The target was a phosphoesterase from a Syntrophomonadaceae bacterium.

Target sequence: MRILVLGDTHGRISIVTKVLQQQRFDYMLFTGDFIADAVKISAKLGVKYKGVRGNCDPKTGEEEQIIELDGKRFYIIHGHQYAVKKGYSLLSRRGREVNADAVVCGHTHVSYCKQIDGMWLINPGSPSFPRRSASSYAIVETNGGAIYPNIIEF

Starting minibinder sequence: QSRAERLRFRIAYVEEAIEEVKMKIRILEMLTYIAGKMGKPELYEYYKEAYESAIFWLEDLQDILDDLKEMLAEELAREANQ

All structures and binding outcomes below came from computational predictions of the complex, and none was measured.

## Mutant 1

With Tyr13 to Ile, Ala17 to Gly and Glu70 to Ile, predicted binding weakened relative to the starting design, the first incumbent. On binder helix 1, Ile13 still lay against target Phe129 but lacked the tyrosine's hydrogen bond and packing with target Arg12, while Gly17 lost the alanine's contact with Phe129. On helix 2, Ile70 gave up a salt bridge to target Arg132. New contacts elsewhere, including a bridge from binder Glu16 to Arg12, apparently did not compensate.

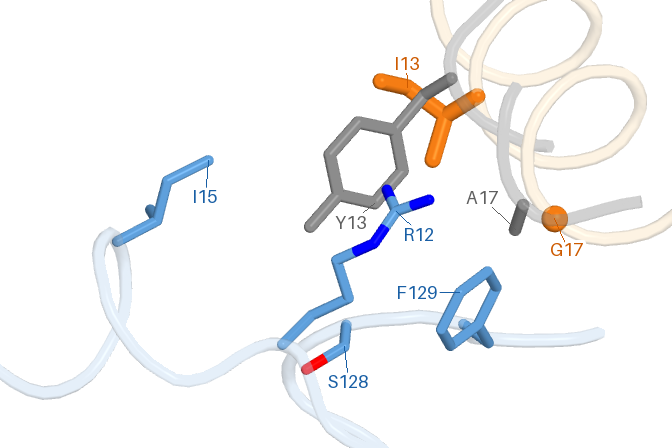
Tyr13 to Ile and Ala17 to Gly near target Arg12 and Phe129, with old side chains in gray, new ones in orange and target residues in blue. These views use one predicted model apiece and draw its polar contacts as dashes; the text goes by what most predictions agree on, which may be fewer bonds.

## Mutant 2

Ser53 to Gln, Asp67 to Ala and Glu70 to Val gave much weaker predicted binding than the incumbent's. Gln53 kept the serine's contact with target Cys56 and added packing and a backbone hydrogen bond at target Asp57. Farther along helix 2, the two nonpolar replacements removed salt bridges to target Arg131 and Arg132. Withdrawing both acids from this basic loop was the likeliest cost.

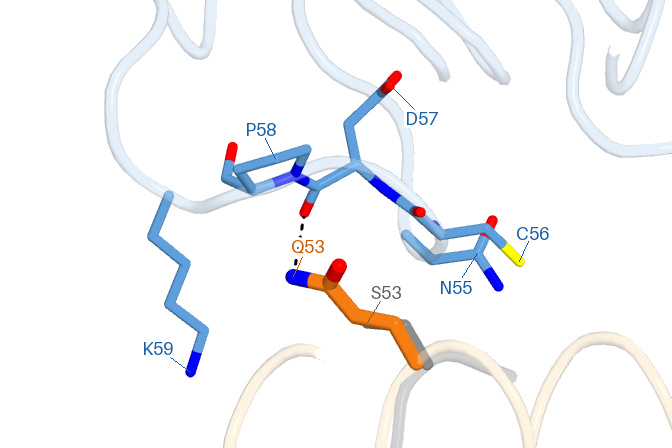
Ser53 to Gln beside the target stretch from Asn55 to Lys59.

## Mutant 3

With Glu20 to Leu, Asp63 to Glu and Met71 to Glu installed, the design was predicted to be an inferior binder. The longer Glu63 formed a salt bridge with target Arg131, which the aspartate had only grazed. However, Leu20 could not keep the bridge to target Arg12, and Glu71 lost the methionine's packing against target Arg132. That arginine also switched partners from binder Glu70 to Asp67, so the cause was hard to assign.

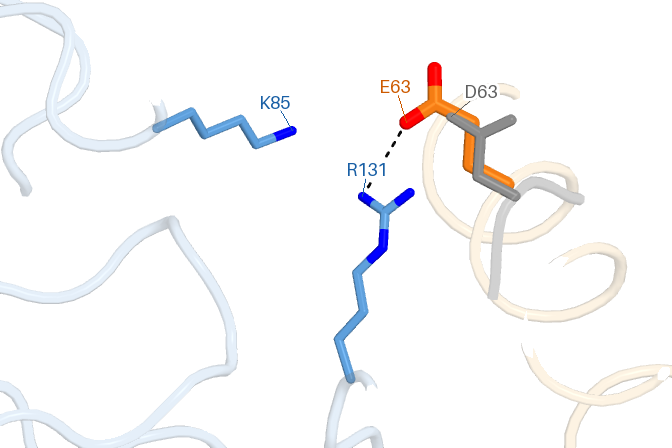
Asp63 to Glu with target Lys85 and Arg131.

## Mutant 4

For the mutant with Ala17 to Tyr, Glu49 to Asp and Met71 to Asp, binding was expected to be far weaker than the incumbent's. Tyr17 stayed on target Phe129, reached target Arg12 and hydrogen-bonded to the backbone of target His10. Asp49 made closer contact with target Lys59, and Asp71 replaced packing against target Arg132 with a salt bridge. Binder Arg10 lost its hydrogen bond to the target Arg131 backbone, but the contacts did not explain so large a drop.

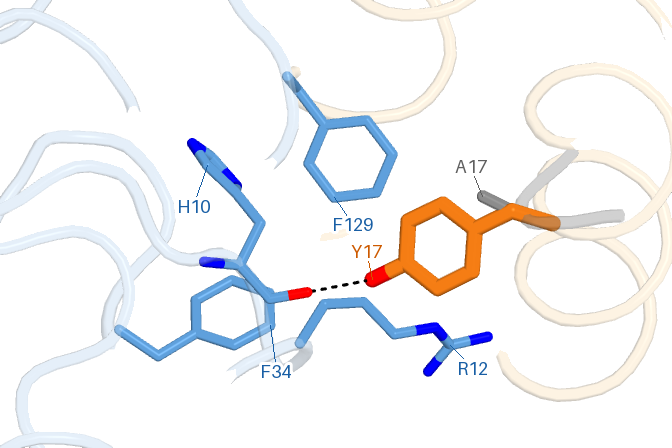
Ala17 to Tyr among target His10, Arg12, Phe34 and Phe129.

## Mutant 5

Carrying Glu49 to Arg, Asp60 to Val and Glu70 to Asp, the binder formed a much weaker modelled interaction than the incumbent. Arg49 brought a positive side chain against target Lys59, Val60 abolished the salt bridge to target Lys85, and the shorter Asp70 scarcely reached target Arg132. Each change plausibly worsened the charge match. Binder Arg10 also lost hydrogen bonds to the backbone of target Pro130 and Arg131.

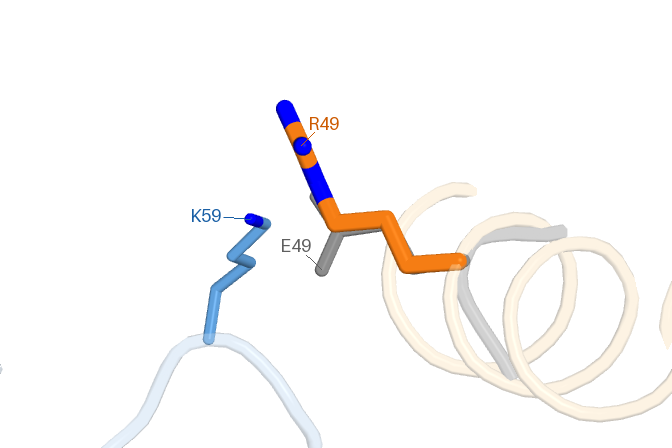
Glu49 to Arg next to target Lys59.

## Mutant 6

With Tyr13 to Trp, Glu20 to Lys and Glu70 to Arg, computed binding weakened. Trp13 kept the tyrosine's target partners, Arg12 and Phe129, and added target Ile15 and a hydrogen bond to the target Ser128 backbone. The charge reversals probably outweighed any benefit: Lys20 put a like charge beside Arg12 where a salt bridge had been, and Arg70 no longer engaged target Arg132.

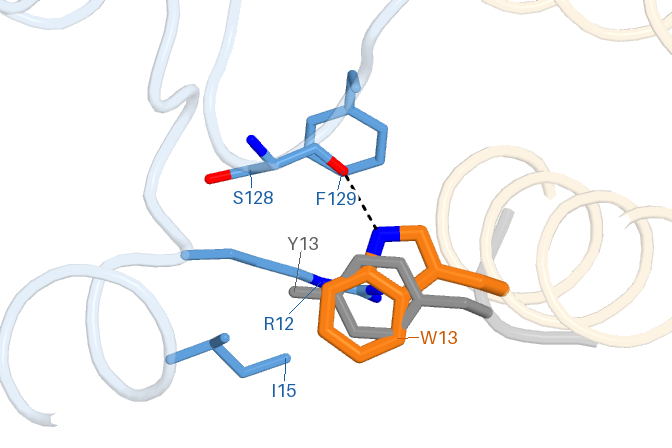
Tyr13 to Trp with target Arg12, Ile15, Ser128 and Phe129.

## Mutant 7

Against the incumbent, the combination of Glu49 to Tyr, Trp57 to Leu and Glu74 to Asp was predicted to bind far more weakly. The binder could not be placed reliably, so its new contacts were unknown. In the incumbent, Trp57 had rested against target His10, His109 and Phe129, whereas the two glutamates only brushed target Lys59 and Arg132. This made loss of the large aromatic ring the main suspect.

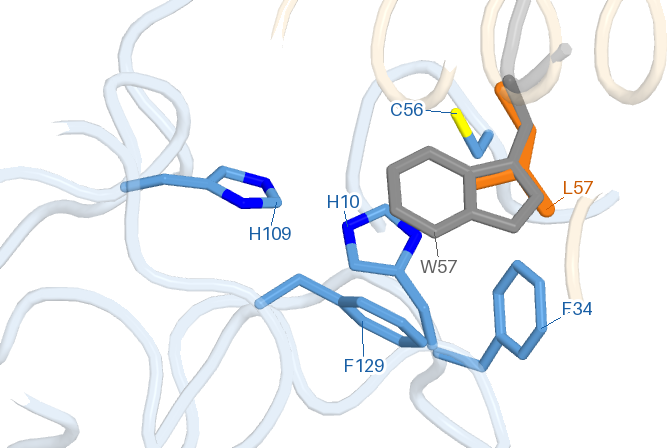
Trp57 to Leu with target His10, His109 and Phe129.

## Mutant 8

With Met30 to Arg installed, the design was predicted to be about equivalent to the incumbent. Neither side chain at this helix 1 position made lasting contact with the target, which probably explained why the added charge mattered so little. The substitution was not kept.

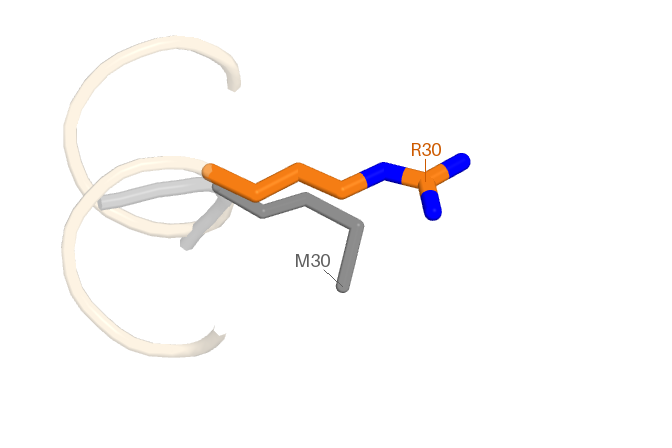
Met30 to Arg, with no target residue near enough to draw.

## Mutant 9

For Arg10 to Glu, Glu16 to Leu and Ile64 to Val, expected binding was roughly on par with the incumbent's. Arg10 had hydrogen-bonded to the backbone of target Pro130, Arg131 and Ser133, while Glu10 instead formed a salt bridge with target Arg12. Leu16 lost a marginal contact with Arg12, and Val64 leaned on target Phe129 in place of Arg131.

Elsewhere, binder Tyr13 and Glu20 lost their polar links to Arg12, and binder Asp63 gained a bridge to Arg131. The gains and losses seemed to cancel, and the incumbent stayed.

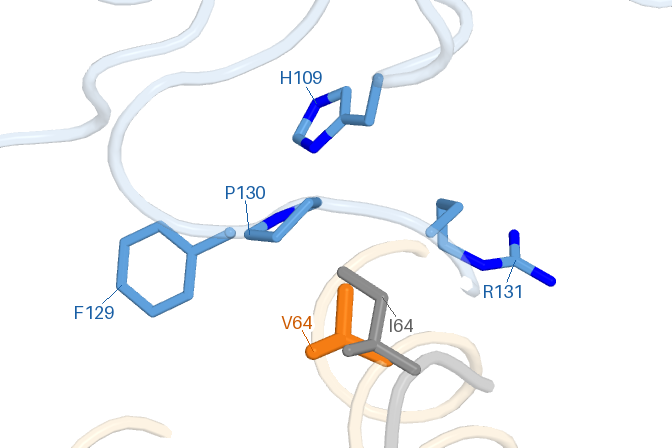
Ile64 to Val near target His109, Phe129, Pro130 and Arg131.

## Mutant 10

Carrying Trp57 to Phe alone, the binder formed a weaker predicted interaction than the incumbent. The smaller ring, in the middle of helix 2, kept target His10 and Phe129 and picked up target Phe34, but lost target His109. Aromatic character alone thus appeared insufficient, perhaps because it took the broader indole to span both histidines.

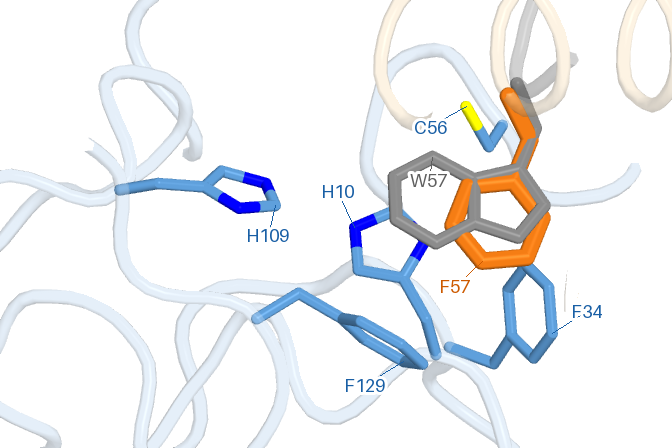
Trp57 to Phe among target His10, Phe34, His109 and Phe129.

## Mutant 11

With Tyr13 to Arg, Ser53 to Asp and Asp60 to Ser, predicted binding weakened sharply. Arg13 kept none of the tyrosine's contacts with target Arg12 and Phe129, possibly because the two arginines repelled each other. Ser60 lost the salt bridge to target Lys85. Asp53 exchanged packing against target Cys56 for a bridge to target Lys59, apparently too little to offset the losses.

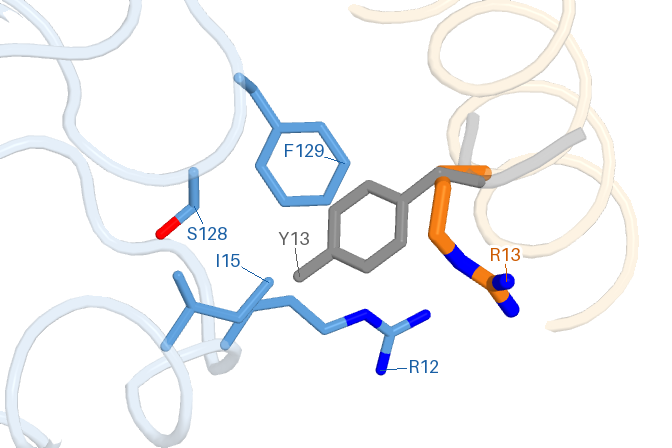
Tyr13 to Arg near target Arg12 and Phe129.

## Mutant 12

Glu20 to Ser, Glu49 to Leu and Glu70 to Ile gave weaker computed binding than the incumbent's. Ser20 and Ile70 dropped the salt bridges to target Arg12 and Arg132, and Leu49 lost a faint contact with target Lys59. Binder Glu16 took over the pairing with Arg12, but removing acids opposite these basic residues probably left a poorer electrostatic fit.

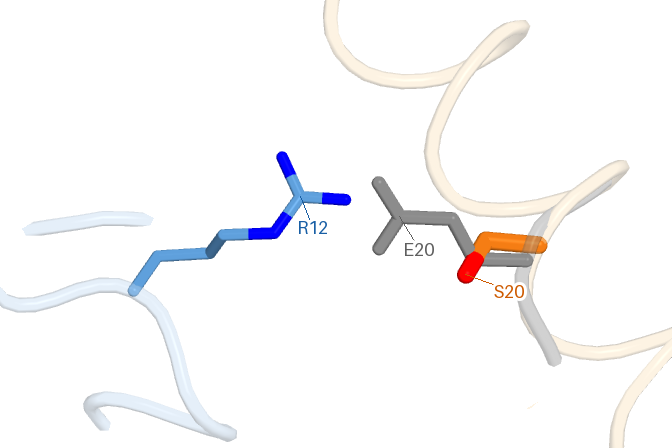
Glu20 to Ser beside target Arg12.

## Mutant 13

With Leu68 to Val installed, the design was predicted to be a superior binder, and it became the incumbent. Neither residue touched the target consistently, so direct contacts did not explain the gain. Position 68 lay on helix 2 among the residues facing target Arg131 and Arg132, and a smaller side chain may have altered how that segment sat.

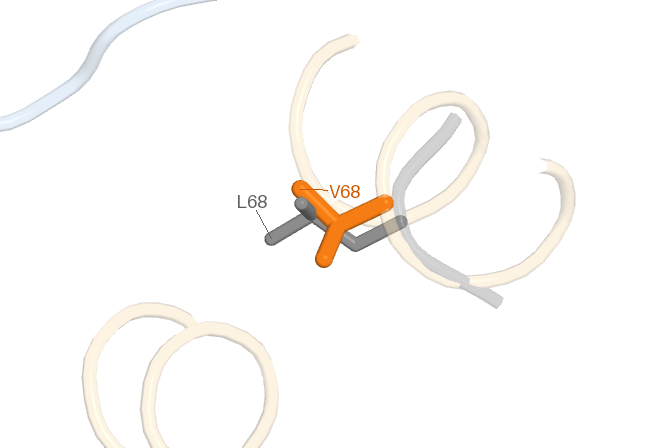
Leu68 to Val, with no target residue close enough to appear.

## Mutant 14

For Asp67 to Phe, binding was expected to be far weaker than that of the new Val68 incumbent. The ring lay against target Arg131 and Arg132 but could not reproduce the aspartate's salt bridge to Arg131. Binder Glu70 and Glu74 also lost the bridges they made to Arg132 in the incumbent, and binder Met71 lost its packing there. This single substitution suggested that Asp67 helped organize the whole charged patch.

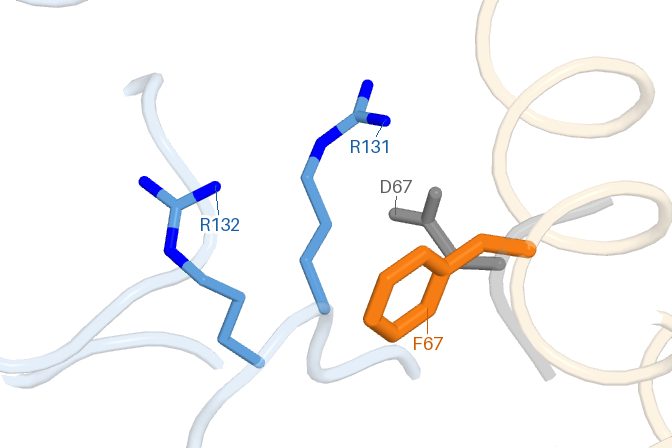
Asp67 to Phe with target Arg131 and Arg132.

## Mutant 15

Carrying Arg10 to Ser, Trp57 to Phe and Glu70 to Gln, the binder formed a far weaker modelled interaction than the incumbent. Ser10 lost the hydrogen bonds to the backbone of target Pro130 and Arg131, and neutral Gln70 lost the bridge to target Arg132. Phe57 touched target His10, Phe34 and Cys56 but left His109 and Phe129. Since Phe57 had already been unfavorable alone, the other losses may have compounded its effect.

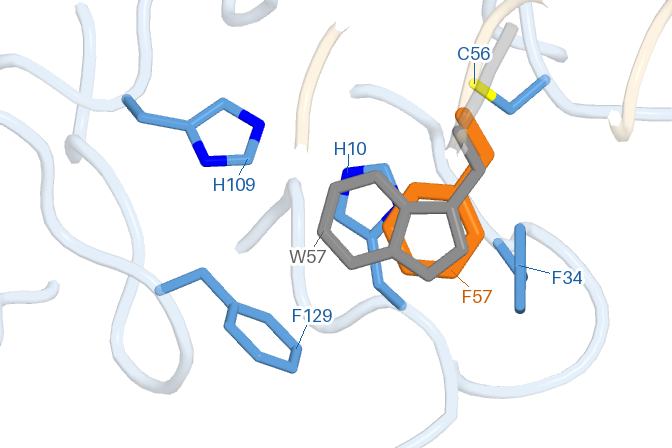
Trp57 to Phe with target His10, Phe34, Cys56, His109 and Phe129.

## Mutant 16

With Glu20 to Asp, Glu70 to Ser and Met71 to Trp, predicted binding weakened. Asp20 preserved the salt bridge to target Arg12, and Trp71 covered target Arg131 as well as the methionine's partner, Arg132. The clearest loss was the bridge from position 70 to Arg132, which suggested that extra packing did not make up for the charge pair.

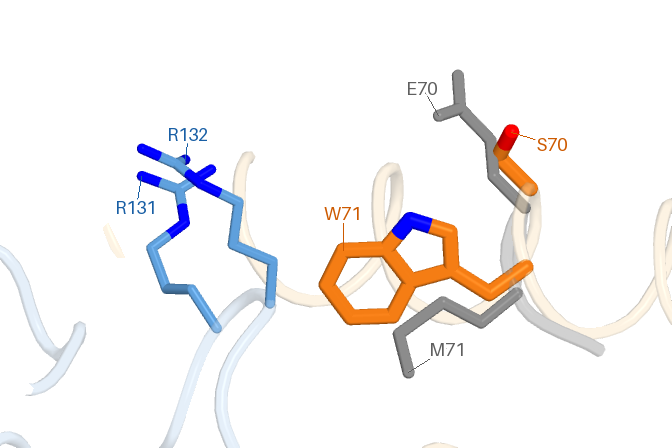
Met71 to Trp and Glu70 to Ser beside target Arg131 and Arg132.

## Mutant 17

Against the incumbent, the combination of Glu49 to Ser, Ser53 to Ala and Phe56 to Asn was predicted to bind more strongly, and all three were kept. Glu49 and Phe56 had only skimmed target Lys59 and Asn55, whereas Ser49 and Asn56 hydrogen-bonded to their respective backbones. Ala53 kept target Cys56 and added target Asp57.

Binder Tyr46 and Ala50 also settled against target Pro58, and binder Trp57 reached target Phe34. Smaller side chains probably let helix 2 approach this loop more closely, though no single substitution could be credited.

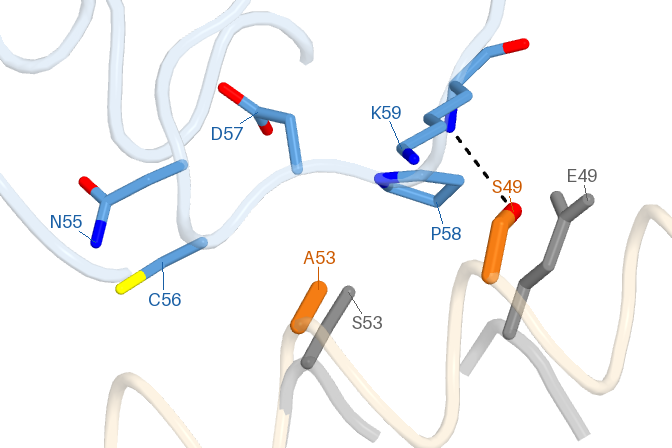
Ser53 to Ala and Glu49 to Ser along target Asn55 to Lys59.

## The resulting design

The best design combined Glu49 to Ser, Ser53 to Ala, Phe56 to Asn and Leu68 to Val. It was predicted to bind far better than the starting design, with a confidently modelled interface.

Final sequence: QSRAERLRFRIAYVEEAIEEVKMKIRILEMLTYIAGKMGKPELYEYYKSAYEAAINWLEDLQDILDDVKEMLAEELAREANQ

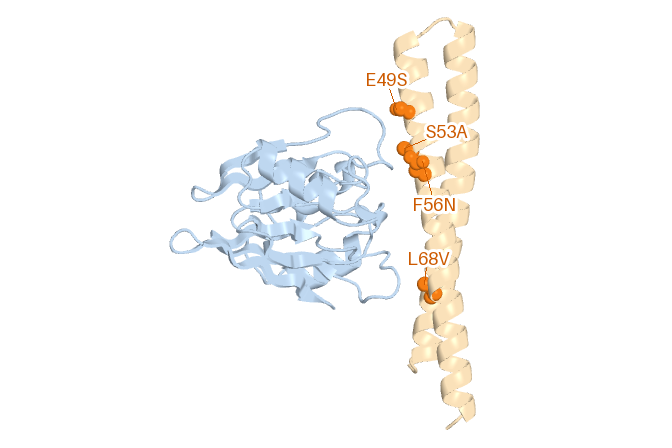
The whole final complex, with the target in pale blue, the binder in pale orange and side chains that differ from the start as orange spheres.

## What the predictions favored

The predictions favored an aromatic center flanked by acids. Binder Trp57 lay against target His10, Phe34, Cys56, His109 and Phe129, and even phenylalanine was a poorer choice there. Binder Tyr13, Val14, Ala17 and Leu61 supplied further nonpolar surface around target Phe129.

Among the binder's acids, Asp67 paired with target Arg131 and had the most direct support. Glu70 and Glu74 paired with target Arg132, which binder Met71 also covered, while Asp60 paired with target Lys85 and Glu20 with target Arg12. Every mutant that replaced Glu20, Asp60 or Glu70 fared worse, though always alongside other substitutions. The Glu20 bridge and the backbone bonds from binder Arg10 appeared replaceable in a mutant where Glu10 engaged Arg12.

Opposite the target loop from Asn55 to Thr60, the predictions favored compact side chains as a set: Ser49 and Asn56 for hydrogen bonds to the backbone, and Ala53 for close packing. They also preferred valine to leucine at binder position 68, without a clear contact explanation. They argued against shrinking Trp57, placing positive charges opposite the target's basic residues, or trading the salt bridges of helix 2 for hydrophobic bulk.